Side-chain replacements in a minibinder against EthD

The binder covered an alanine-rich helical surface of the ethyl tert-butyl ether degradation protein EthD from Sphingomonadaceae, together with a neighbouring loop and strand. A minibinder of 94 residues, it met this surface with its first and third helices. All structures and binding outcomes described here were computed, not measured.

Target sequence: MLCITAIYPNEPGSRFDAGYYQMSHARTAQALLAPHGLKAIRTTIGAAALDGSPPPFWAVSEMHFTSRAAFDAGIAAEGATLFADIPNYTNVTPILQVSKLAAAHGTVLNDHAVEV

Starting binder sequence: NRYVREGMRLLRRVSHFYRRFVRALEEGDKRDVLKYLLAKQRAFAAFKRYLERNSHHFPPATRRLFNFLADIFERLEDRDERRVIEELSRDRRR

Predicted structure:
Amino acid sequence: MLCITAIYPNEPGSRFDAGYYQMSHARTAQALLAPHGLKAIRTTIGAAALDGSPPPFWAVSEMHFTSRAAFDAGIAAEGATLFADIPNYTNVTPILQVSKLAAAHGTVLNDHAVEV
Amino acid sequence: NRYVREGMRLLRRVSHFYRRFVRALEEGDKRDVLKYLLAKQRAFAAFKRYLERNSHHFPPATRRLFNFLADIFERLEDRDERRVIEELSRDRRR
């Protein structure tokens, strides 16, 4: 399994339409990339910094692919379409990295809403 | 930014020919496999030349994204050439 992390930093003057991202962009990405080994997209939406100020990241998204070859082929085929959609939800270009999924520790507690 | 829009246009052409190349491989169409590999290679060369000439016009994050995309197509070149050689070497298929 390969994880691709996309980070949308909250830079001065930046915007991020979480509604469009969730309802359109991420759904399109899942549909176009599922044939290329995309198994899951998990996204956290920035709510706030710990001191209550605006969040340092608008969003952090994880895309889980079966392999690097599957990811490369999927982006070669569909990447232009997906990147062309970015201006519809943000003026921030995401920072991308390859990530490794580490072993989980403890019980899953991600059902709770984060207070802003 | 007109430079980012042109970069995206060139990238869409690369992806267009890449999708056709993959379809030709799936169909076993020897003529189209070679045709679309060569078309993708020409489109990618144009995209690379454009990035080399114009990267100073991009915001830094956009430059990183375009370079990342170029690296993906570079990584695929050897594999895609092997797939073509394998396809062209097969006994007749449709």

Each variant was compared with the baseline, the best design up to that point.

1. T62V replaced a threonine in the binder's third helix that hydrogen-bonded to target Thr93. Predicted affinity was about the same, and the baseline stood. Valine only grazed Thr93, suggesting that the hydrogen bond had contributed little.

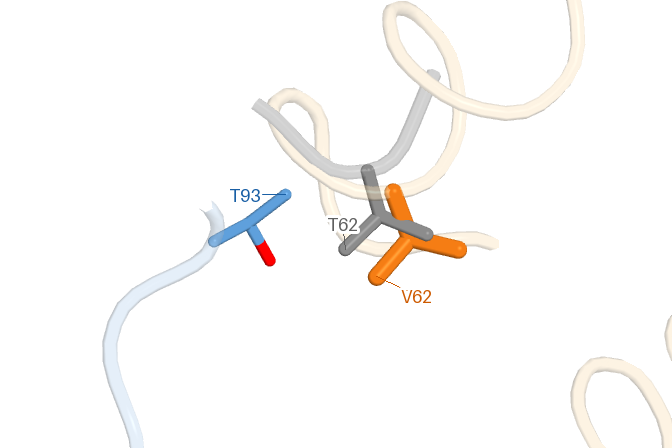
T62V beside target Thr93, with the old side chain in gray, the new one in orange and the target residue in blue. Only one of the repeated predictions is pictured each time, with dashes for its possible hydrogen bonds; the text goes by what most predictions agree on, which may be fewer bonds.

2. F73W enlarged a third-helix ring that rested on target Ala76. The replacement was predicted to be tolerated, without gain, and was not kept. Tryptophan held that contact and hydrogen-bonded to the Ala76 backbone. Binder Arg19 gained a salt bridge with target Glu78, while binder Met8 and Arg12 left target Ala80, so gains and losses may have cancelled.

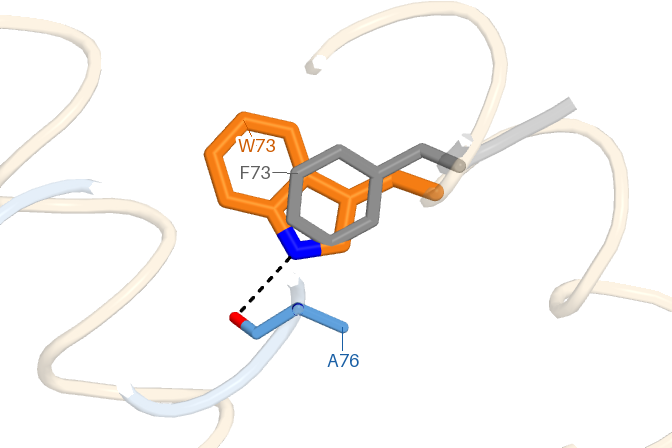
F73W next to target Ala76.

3. M8I put a branched side chain in the first helix, where methionine touched target Ala80, Phe83 and Ala84. The variant was expected to bind about as well, and methionine stayed. Isoleucine reached only Ala84, so methionine's wider reach appeared dispensable.

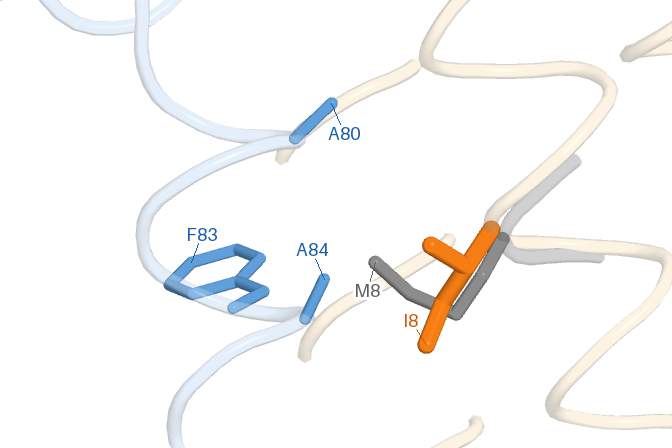
M8I with target Ala80, Phe83 and Ala84.

4. L76S exchanged a third-helix leucine lying against target Asp72 for a small polar residue. The result was a poorer predicted binder and was set aside. Serine made no lasting target contact, and the first helix's contacts shifted. Leucine's nonpolar bulk probably helped seat this end of the binder.

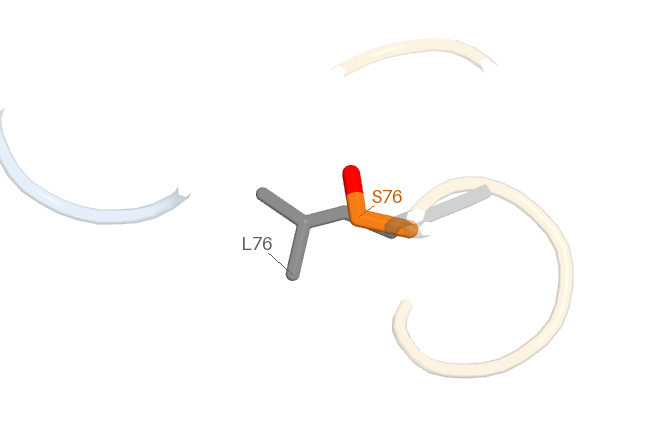
L76S, with the old binder laid onto the new pose and no target residue near enough to draw.

5. L76K placed a positive charge at the same position, where leucine met target Asp72. Predicted affinity was lower, so leucine remained. The variant could not be placed reliably on the target. A salt bridge might have seemed plausible, but both replacements pointed to a preference for a hydrophobic side chain here.

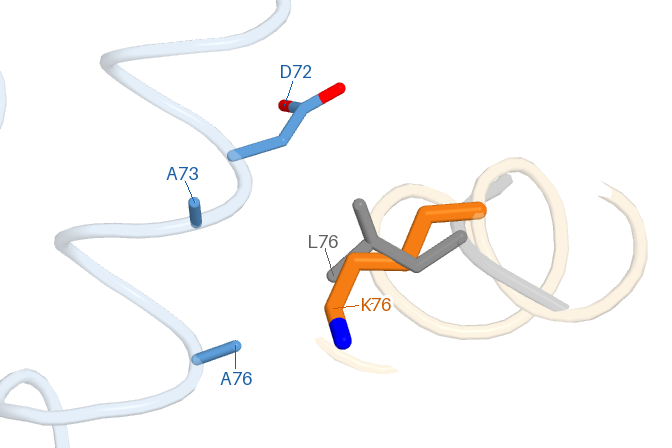
L76K laid onto the earlier design's pose, with target Asp72, Ala73 and Ala76.

6. F68R substituted arginine for a third-helix phenylalanine nestled against target Phe71 and Leu96. This variant was expected to be a weaker binder and was dropped. No dependable bound arrangement emerged; the likely cost was bringing a charge to a hydrophobic patch that the ring had covered.

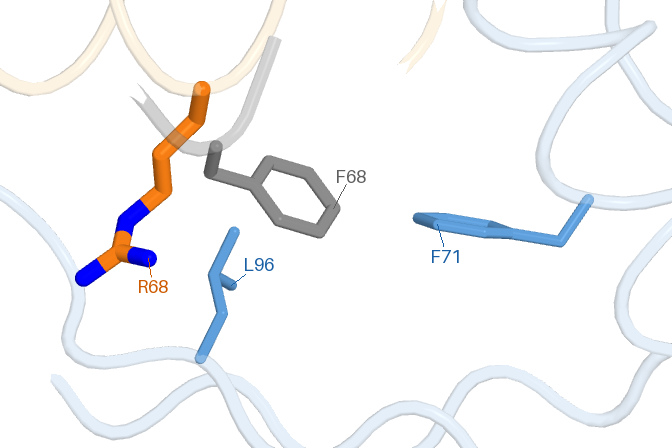
F68R with target Phe71 and Leu96.

7. R19W changed a first-helix arginine that lay against target Ala77 and hydrogen-bonded to its backbone. The replacement was predicted to be severely damaging, and arginine was retained. The binder's position on the target became uncertain. A broad, rigid indole may have been unable to fit there or to reproduce the flexible arginine's hydrogen bond.

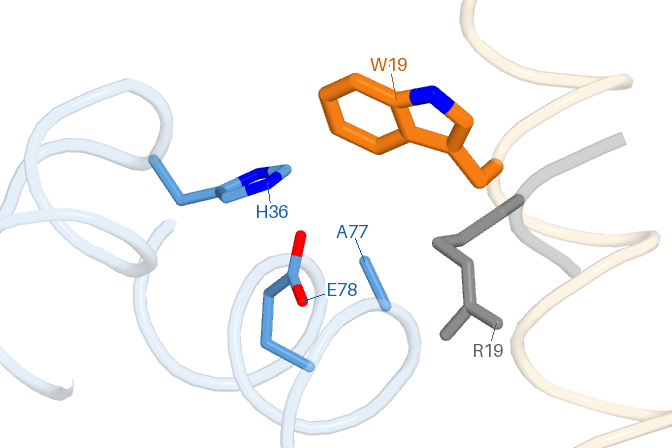
R19W with target His36, Ala77 and Glu78.

8. A61L lengthened a third-helix alanine that touched target Thr93. The variant was a better predicted binder and became the baseline. Leucine contacted both Asn91 and Thr93 in the target loop. Binder Arg64, Leu65 and Leu69 gained contacts with target Thr93, Ile86 and Gly79, respectively, while losses included the hydrogen bond from binder Thr62. Fuller packing along the loop probably outweighed what was lost.

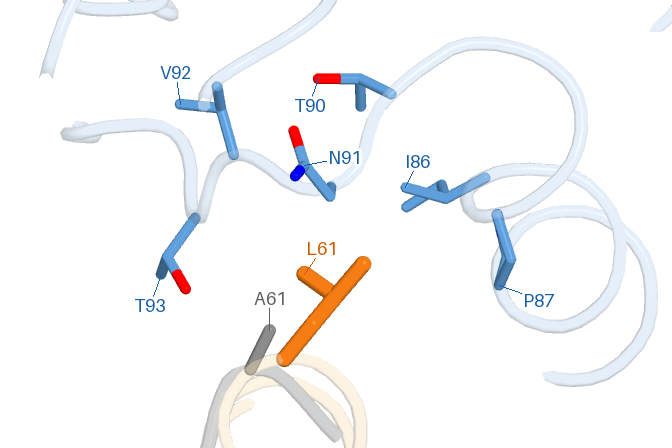
A61L, with the old binder laid onto the new pose, among target Ile86, Pro87, Asn91 and Thr93.

9. R64F introduced an aromatic ring in the third helix, where arginine now leaned on target Thr93. Predicted affinity was much higher, and the replacement joined A61L in the baseline. Phenylalanine spanned target Thr93, Pro94 and Leu96, while binder Leu61 traded target Thr93 for Pro87. The ring likely suited this largely nonpolar junction of loop and strand better than a charged group did.

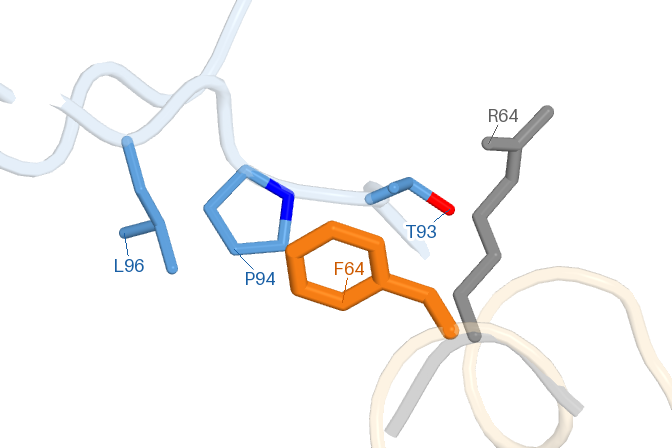
R64F with target Thr93, Pro94 and Leu96.

10. F64E put an acidic side chain in place of that ring on target Thr93, Pro94 and Leu96. A weaker binder was expected, and phenylalanine stayed. Glutamate retained only the Thr93 contact, as arginine had. With both charges faring worse than the ring, covering Pro94 and Leu96 seemed to be what mattered.

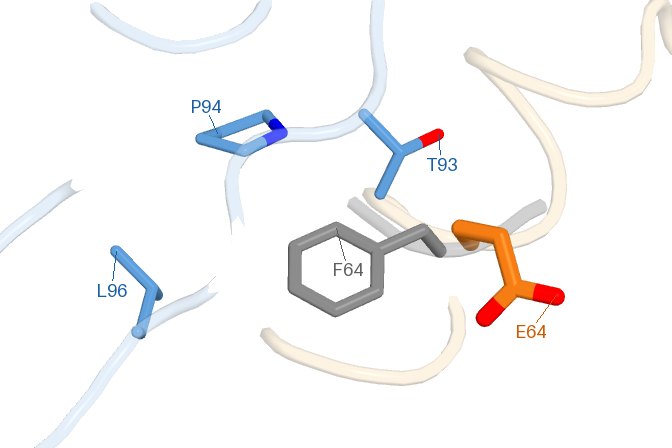
F64E with target Thr93, Pro94 and Leu96.

11. Y18V shrank a first-helix tyrosine resting on target Ala76 and Ala77. Predicted affinity hardly moved, leaving the baseline unchanged. Valine touched both alanines too, which suggested that a modest nonpolar side chain sufficed.

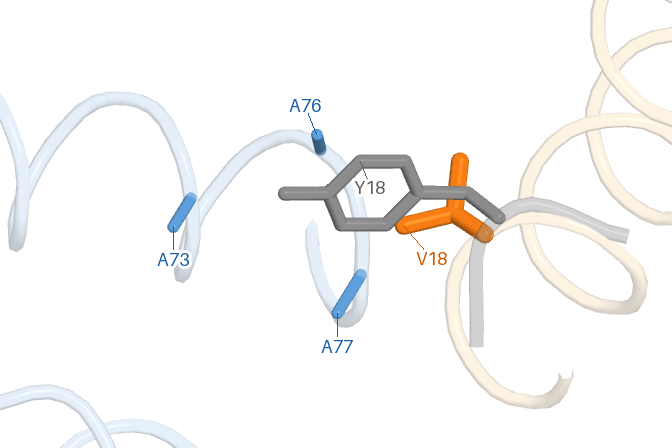
Y18V with target Ala73, Ala76 and Ala77.

12. F73V removed the third-helix ring that contacted target Ala76. This gave a comparable predicted binder and was not carried forward. Valine still reached Ala76. Since tryptophan had also been neutral, the position appeared to accept hydrophobic residues of very different sizes.

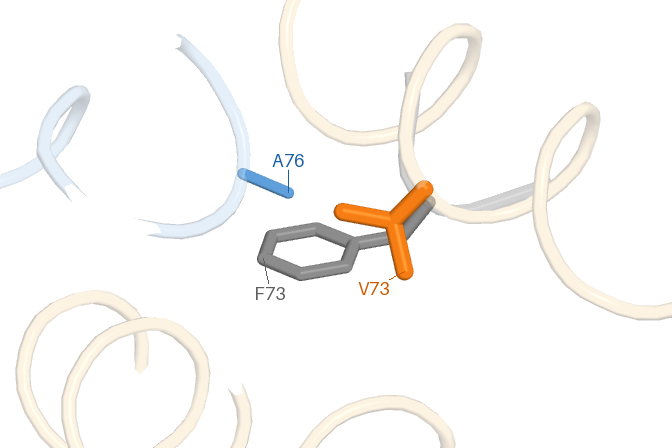
F73V next to target Ala76.

13. L69A trimmed a third-helix leucine in contact with target Ile75, Gly79 and Phe83. The replacement was predicted to be advantageous and entered the baseline. Alanine touched only Phe83, so the contacts alone did not explain the gain. One possibility was that leucine had crowded the target helix and a smaller residue eased the fit.

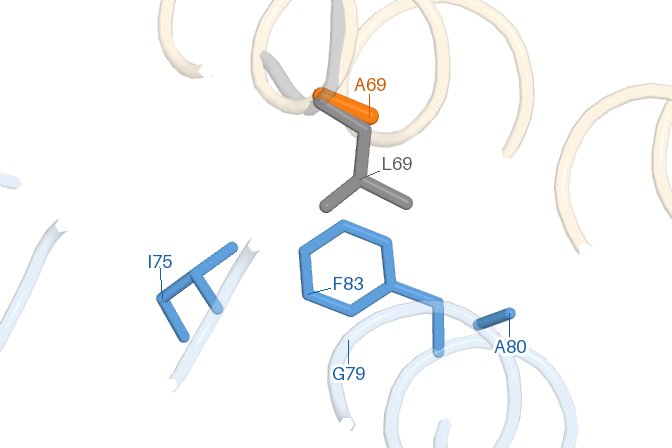
L69A with target Ile75, Gly79, Ala80 and Phe83.

14. H57R altered a second-helix histidine that had no persistent contact with the target. Expected binding was essentially unchanged, and histidine was kept. Arginine found no stable partner either, consistent with a position outside the interface.

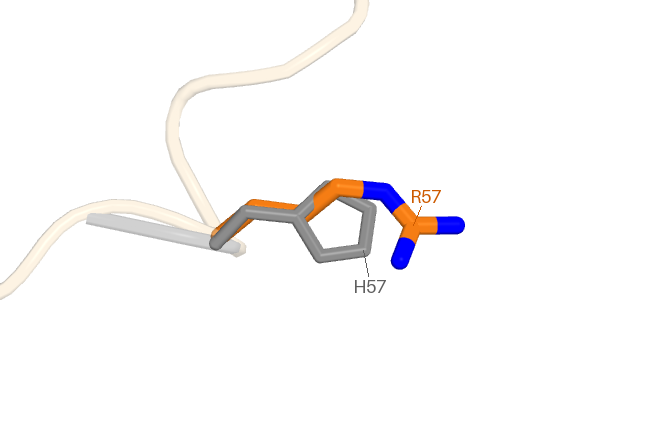
H57R, with no target residue close enough to show.

15. R75D reversed the charge of a third-helix arginine that formed a salt bridge with target Asp72 but also lay against the like-charged target Arg68. The change was predicted to be neutral, and the baseline held. Aspartate lost the bridge and only brushed Arg68. Relief from repulsion may have offset the lost attraction.

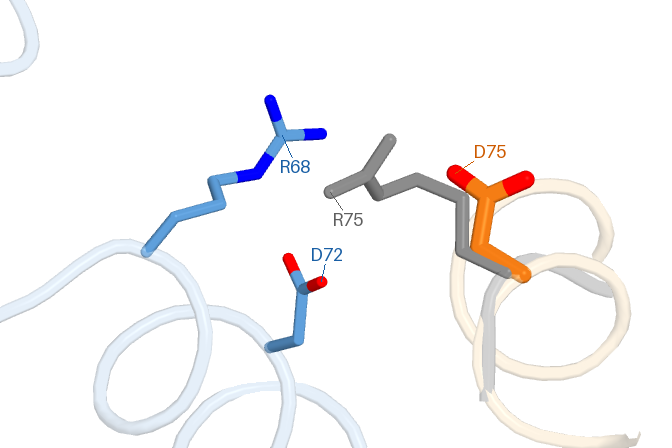
R75D with target Arg68 and Asp72.

16. L11I moved the branch point of a first-helix side chain sitting on target Ala80. Predicted affinity was similar, so leucine stayed. Isoleucine preserved the contact, and binder Ser15 gained one with target Ala77. Either isomer seemed adequate to cover the small Ala80 side chain.

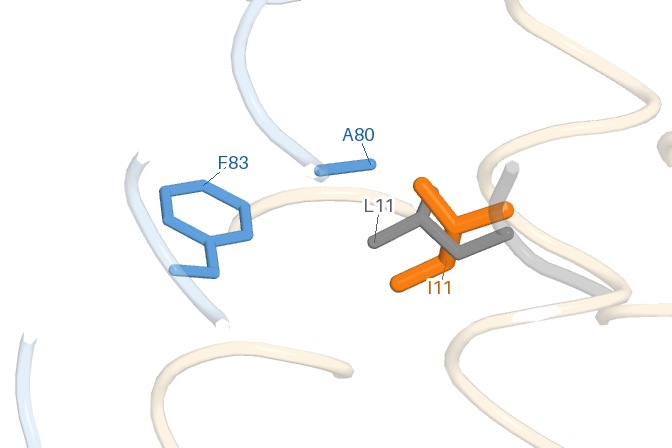
L11I with target Ala80 and Phe83.

The best design overall carried A61L/R64F/L69A. It was a far better predicted binder than the starting design, and its interface was modelled with confidence.

Final binder sequence: NRYVREGMRLLRRVSHFYRRFVRALEEGDKRDVLKYLLAKQRAFAAFKRYLERNSHHFPPLTRFLFNFAADIFERLEDRDERRVIEELSRDRRR

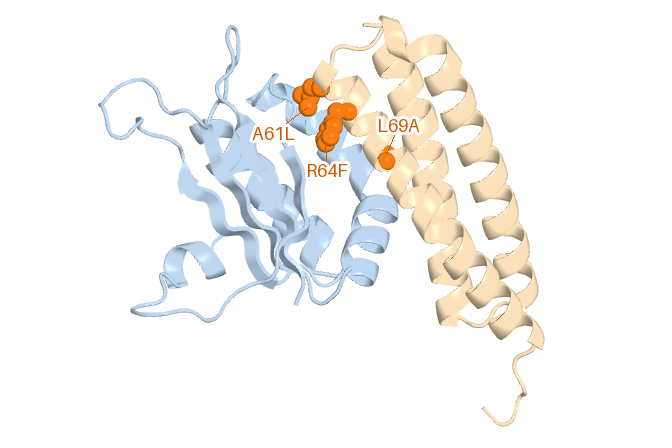
The whole final complex, with the target in pale blue, the binder in pale orange and the A61L/R64F/L69A side chains as orange spheres.

Against this target, the predictions favored a hydrophobic face on the binder's third helix, with size matched to each site. Binder Leu61 covered target Ile86, Pro87, Thr90 and Asn91. Aromatic rings suited binder position 64, over target Thr93, Pro94 and Leu96, and position 68, over target Phe71, Phe83 and Leu96. A small alanine was preferred to leucine at binder position 69, whereas position 76 did best with leucine. Binder Leu65 and Ile72 also belonged to this face but were never varied. On the first helix, the predictions favored keeping Arg19, which bonded to the backbone of target Ala77.

Binder positions 8, 11, 18, 57, 62, 73 and 75 accepted the replacements tried without clear gain or loss. The changes predicted to be worth avoiding were charged residues at binder position 64, arginine at 68, serine or lysine at 76 and, above all, tryptophan at 19.